Target, an HMA domain-containing protein from Eubacteriales: MTGPKTENSKNRTQTFKIGGLQGGQHDKQEIETYLSELDGVDKVIVNLDEGMVSIDFDPQAIHTDYLRGILRSLGHEVLA

Starting minibinder, 72 residues: GMTKEEVMRMLRKGIRYYEREERKRPSRRTRNVVIIFKIFLNRAGEPGVSEAALENIVDFFNLIVRMMAAAQ

Backbone model:
């Protein structure tokens, strides 16, 4: 049995339900840009239709609550 | 609540503090805090920023500072 080769097996995925995405693609691009600047954020997916942001990140580099803070500072309500 | 100018001053002080901390003890977590505070500063400085947006920034600034202090 060969073990998988992963560089970031300790990453977590956090999904936030958010409101305030009235800017559509502009809001999506802004969220993706700012979150991707953070060290340890590997993937950001914004689902405009469902109002969700999913983030794959290293919790040793950045705390989940900080991600929530960024989303709120960009003008989005974090519902769940 | 805090005015736009007070929020921006708070953020600049926080940025200076954590930039010094990152130079003394480099870490990904401290670097990210500086990045986050710069994001908050950019948002707080936008023309027409709402009072609610400023309150959110202050709340999360305080949360981050508390969490960083607790990690020492």
């Amino acid at each position: 049995m060969t073990g998988p080769k992963t560089e970031n097996s300790k990453n977590r995925t956090q999904t936030f339900k958010i409101g305030g995405l009235q800017g559509g693609q502009h809001d999506k691009q802004e969220i993706e840009t700012y979150l991707s600047e953070l060290d340890g954020v590997d993937k950001v997916i914004v689902n405009l239709d469902e109002g969700m942001v999913s983030i794959d990140f290293d919790p040793q580099a950045i705390h989940t609550d900080y991600l929530r803070g960024i989303l709120r500072s960009l003008g989005h309500e974090v519902l769940a | 609540g805090m005015t736009k100018e007070e929020v921006m001053r708070m953020l600049r002080k926080g940025i200076r503090y954590y930039e010094r901390e990152e130079r003394k003890r480099p870490s990904r977590r401290t670097r990210n805090v500086v990045i986050i505070f710069k994001i908050f500063l950019n948002r707080a400085g936008e023309p027409g920023v709402s009072e609610a947006a400023l309150e959110n920034i202050v709340d999360f600034f305080n949360l981050i500072v508390r969490m960083m202090a607790a990690a020492q």

The site combined a hydrophobic patch (target Y34, L38, Y66 and I70), an acidic loop region (D39 and D58) and a helical stretch from G69 to L74, which the binder covered with its second and third helices. All structures and binding outcomes here were computed, and none was measured in an experiment.

In round 1, predicted binding after I39A was weaker than for the starting design. Binder I39, in helix 2, lay against target Y34. Alanine still reached that ring but presumably covered less of it. The hydrogen bonds from binder N42 to target Y34 and from binder N56 to target R72 also disappeared, and isoleucine stayed.

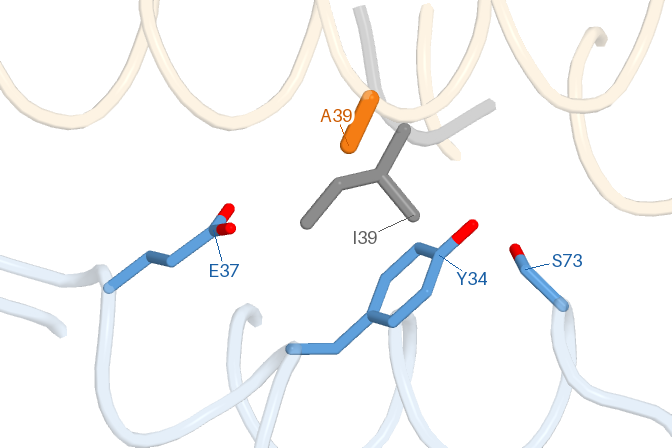
I39A near target Y34, E37 and S73, with the old side chain in gray, the new one in orange and target residues in blue. Dashes in these pictures mark polar contacts in a single prediction; the text counts only contacts that most of the models share.

Computationally, the binder carrying I39Y in round 2 bound unfavorably compared with the start. Tyrosine kept the contact with target Y34 and added a hydrogen bond to target E37, but binder N42 and R43 lost their hydrogen bonds to target Y34 and the L74 backbone, respectively. Fitting the larger ring may have cost more than the new bond returned.

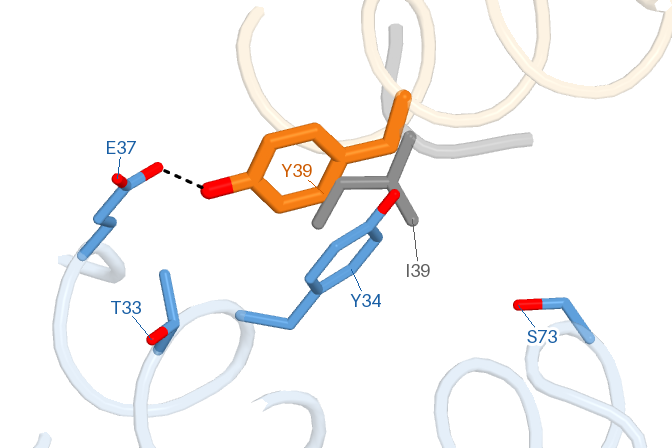
I39Y with target T33, Y34, E37 and S73.

Round 3 assessed A53V, and this variant was predicted to bind more strongly than the start. The alanine, in helix 3, had no steady target contact, whereas valine just grazed target S73 and G75. A little extra nonpolar surface may have helped, although several contacts elsewhere were lost, so the gain was not clearly explained. A53V was carried forward.

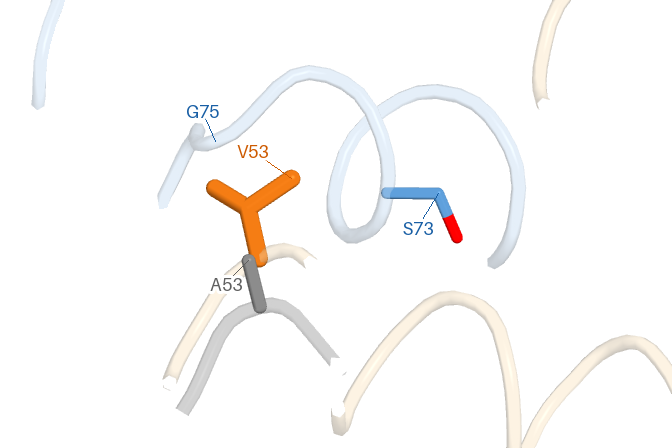
A53V beside target S73 and G75.

In round 4, N42I left the binder's predicted grip on the target about as it was. Binder N42, in helix 2, had lost its hydrogen bond to target Y34 when V53 came in and now only brushed the ring. Isoleucine did no more, suggesting that polarity mattered little at such a marginal contact. N42 was retained.

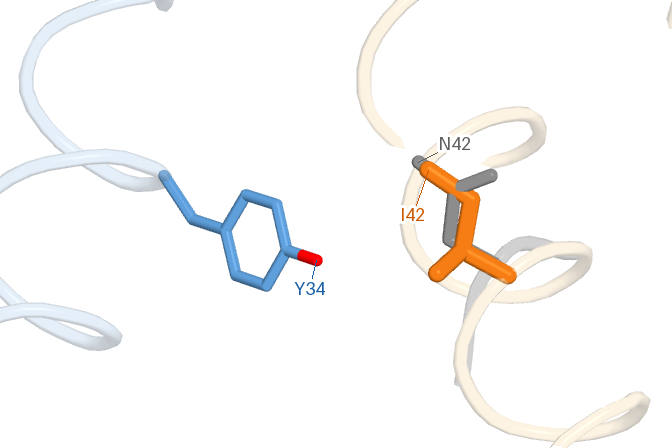
N42I next to target Y34.

When R43K was introduced in round 5, the modelled complex was tighter. In the best design so far, this helix 2 arginine rested on target L74 and hydrogen-bonded to its backbone, but no longer showed its original salt bridge to target E30. Lysine gave up the hydrogen bond, stayed against L74 and paired with E30. Its flexible chain and compact charged tip may have served both neighbors more easily. R43K joined A53V.

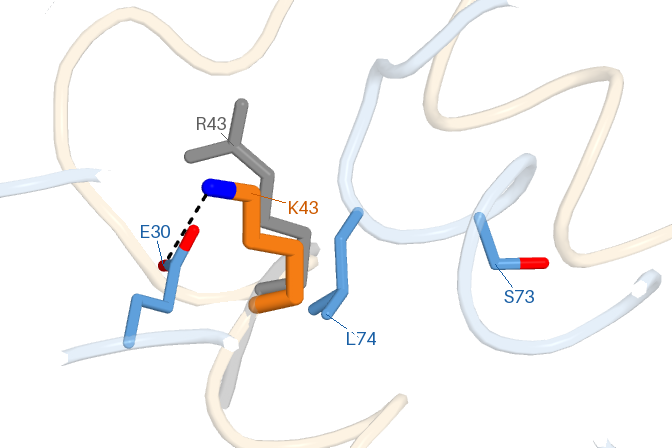
R43K with target E30, S73 and L74.

Predicted binding after I36F, in round 6, was weaker than for that double variant. Binder I36 sat in helix 2 among target L38, Y66 and I70, and phenylalanine met the same residues. With the partners unchanged, shape was the likely problem, since a broad, rigid ring can fit poorly where a branched aliphatic chain sits comfortably. The substitution was dropped.

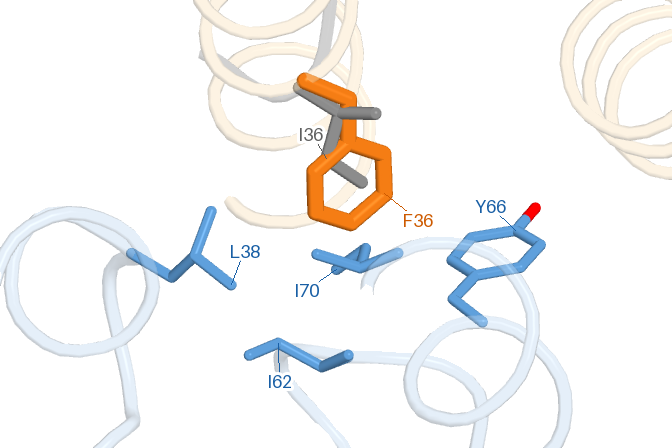
I36F among target L38, I62, Y66 and I70.

The I39W variant, assessed in round 7, was predicted to bind far less strongly than the best design so far. Tryptophan leaned on target Y34 as isoleucine had, so the contacts alone did not account for the large drop. The bulky indole may have been hard to accommodate, and I39 remained.

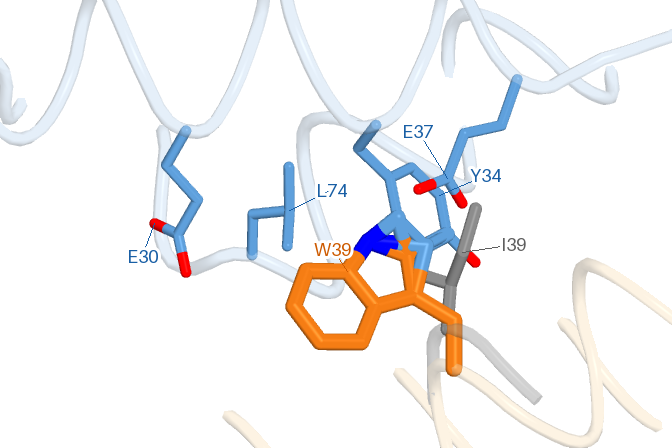
I39W with target E30, Y34, E37 and L74.

Put simply, V53L in round 8 was expected to make the binder stick much as before. Leucine replaced valine's glancing contacts with target S73 and G75 with a fuller one to S73 alone. A small polar serine probably offered little reward for more hydrocarbon, and valine stayed.

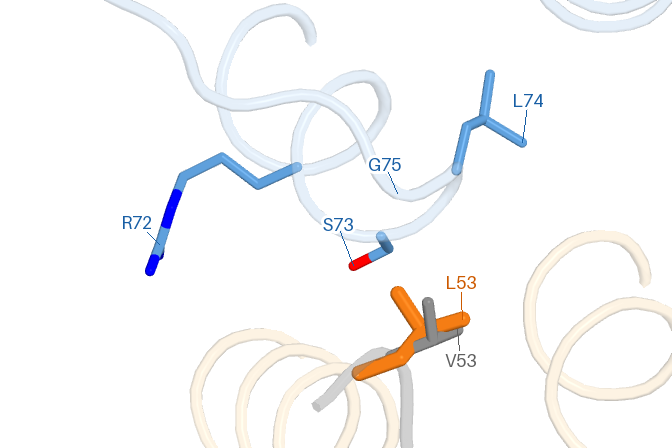
V53L alongside target R72, S73, L74 and G75.

With R28G in round 9, the computed complex was weaker. Binder R28, in helix 2, had formed salt bridges with target D39 and D58 while lying against D39 and A61. Glycine kept only a faint contact with D39. Losing the charge pairing was a plausible cause, and glycine also tends to loosen helices. R28 was kept.

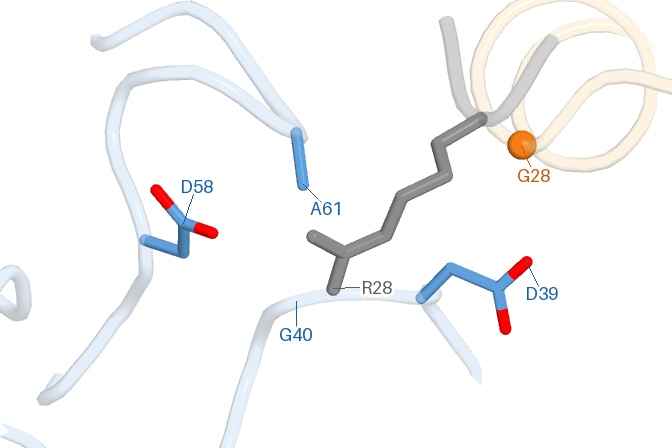
R28G near target D39, G40, D58 and A61.

In round 10, binding after I39F was predicted to be weaker. Phenylalanine contacted target E37 as well as Y34, while binder I35 lost touch with target E37 and binder F40 with target I70. Alanine and three aromatic residues had now fared worse than isoleucine, which pointed to a preference for a medium-sized aliphatic side chain.

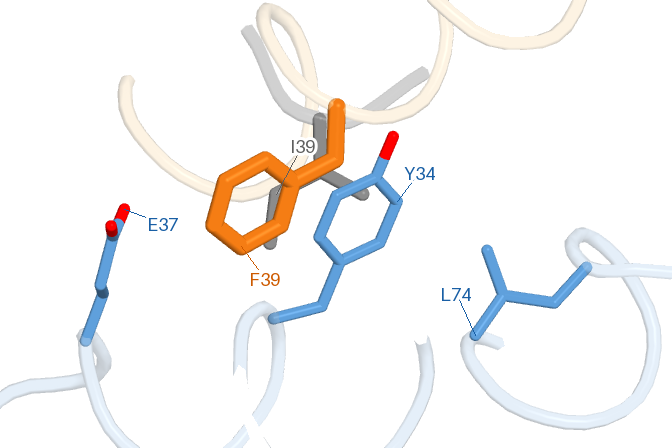
I39F with target Y34, E37 and L74.

Computationally, the binder carrying R28N in round 11 bound less favorably than the best design so far. Asparagine preserved the contacts with target D39 and A61 but made neither salt bridge, and a bridge gained between binder R31 and target D39 did not make up the difference. Together with the glycine result, this suggested that arginine's charge and reach mattered.

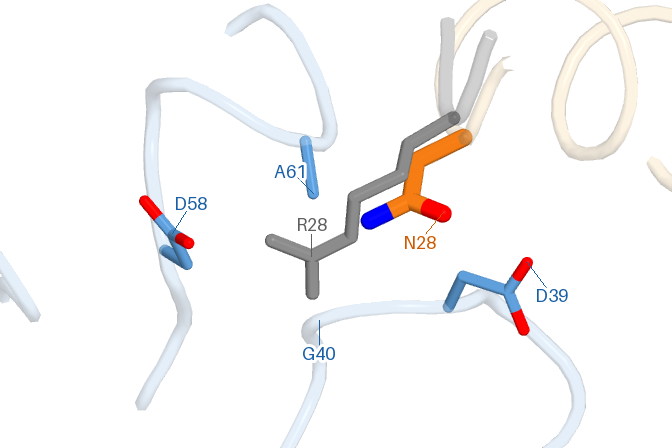
R28N near target D39, G40, D58 and A61.

Round 12 assessed R29F, which was predicted to bind about as strongly as the best design so far. This helix 2 arginine only skimmed target P59, Q60, A61 and H63, while phenylalanine settled against the loop from Q60 to H63. Closer contact with that partly polar loop brought no evident benefit, and the substitution was not kept.

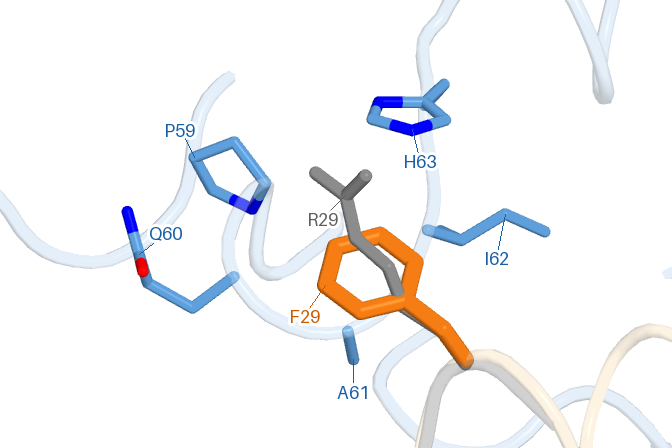
R29F beside target P59, Q60, A61, I62 and H63.

In round 13, N32H made the binder stick far less tightly in the prediction. Binder N32, in helix 2, nestled against target L38 and D39 and hydrogen-bonded to the backbones of D39 and A61. Histidine kept those bonds but traded L38 for I62, and the salt bridge from binder R28 to target D58 was lost. The larger ring probably disturbed a closely fitted spot, and N32 stayed.

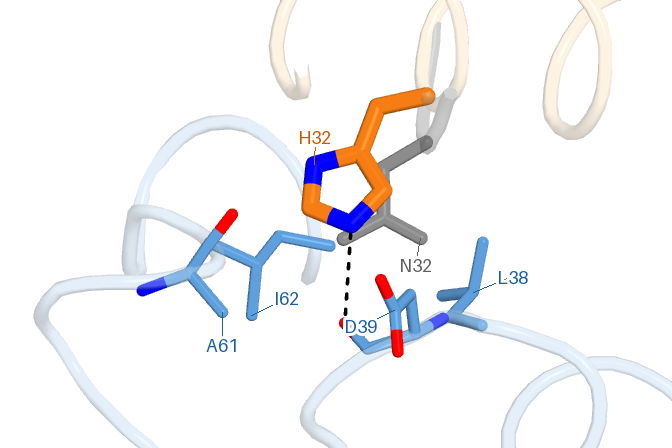
N32H with target L38, D39, A61 and I62.

When F40L was introduced in round 14, the modelled complex was far tighter. Phenylalanine, in helix 2, had pressed against target I70 and S73, whereas leucine only grazed S73, so added contact could not explain the result. One possibility is that the smaller side chain relieved crowding and let the helices seat better. F40L was carried forward with A53V and R43K.

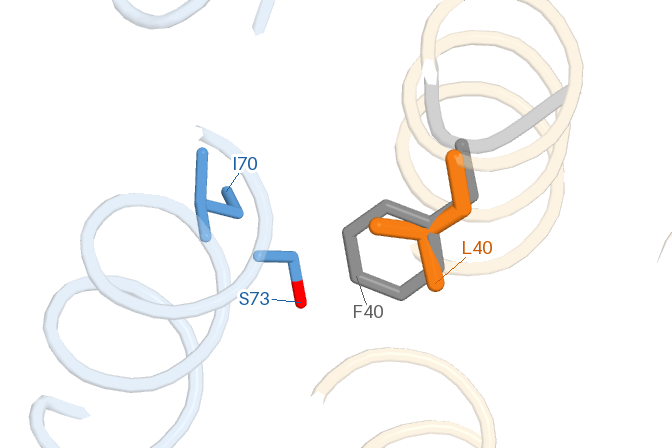
F40L next to target I70 and S73.

In round 15, predicted binding after V53L, now made alongside L40, was about the same as for the best design so far. Leucine again exchanged light contacts with target S73 and G75 for a firmer one with S73. The extra length appeared neutral in both backgrounds, and V53 was retained.

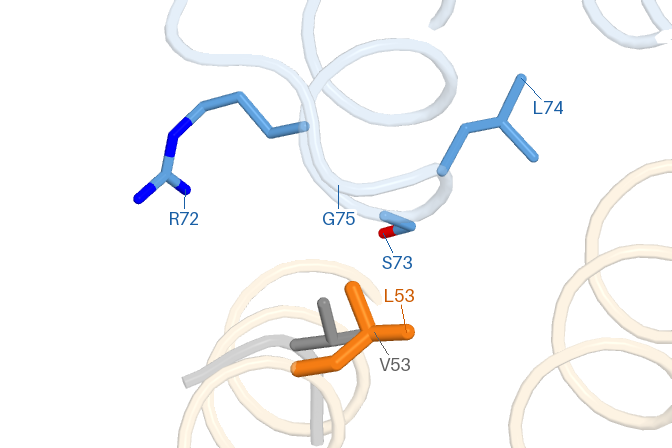
V53L with target R72, S73, L74 and G75.

Computationally, the binder carrying F60L in round 16 bound comparably to the best design so far. Binder F60, in helix 3, covered target Y66, G69 and I70, and leucine kept only G69 and I70. Meanwhile binder N56 gained a backbone hydrogen bond with target S73 and binder L63 met target D65, perhaps offsetting the loss. F60 stayed.

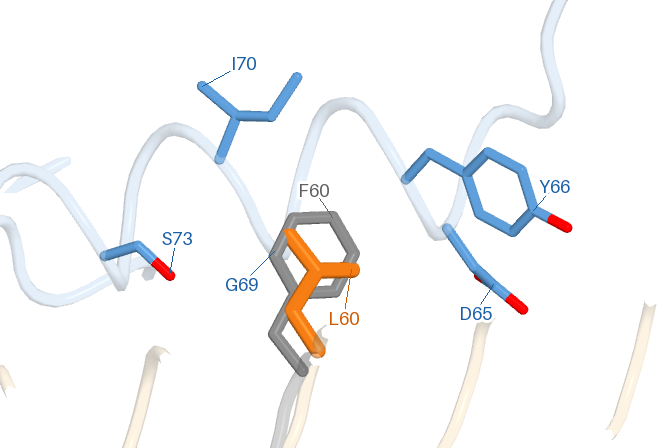
F60L among target D65, Y66, G69, I70 and S73.

The best design overall carried A53V, R43K and F40L, had a confidently modelled interface and was predicted to bind far better than the start.

Its sequence: GMTKEEVMRMLRKGIRYYEREERKRPSRRTRNVVIIFKILLNKAGEPGVSEAVLENIVDFFNLIVRMMAAAQ

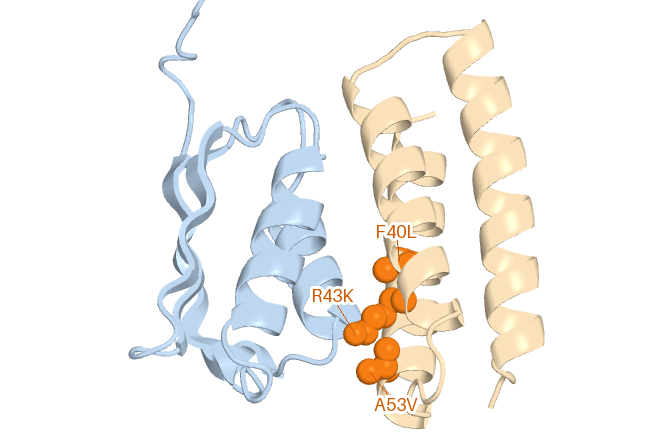
The whole final complex, with the target in pale blue, the binder in pale orange and binder L40, K43 and V53 as orange spheres.

For a binder to this target, the predictions favored medium-sized aliphatic side chains along helix 2: I36 against target L38, Y66 and I70, I39 against target Y34, and leucine at 40. Aromatic residues fared worse at all three positions, as did alanine at 39. On either side they favored positive charge facing acids, with binder R28 at target D39 and D58 and binder K43 at target E30, plus a compact asparagine at 32 to bond with the target's loop backbone. On helix 3, valine or leucine served at 53, and phenylalanine or leucine at 60. The things to avoid, by these predictions, were extra bulk at binder positions 32, 36, 39 and 40 and a short, uncharged residue at 28.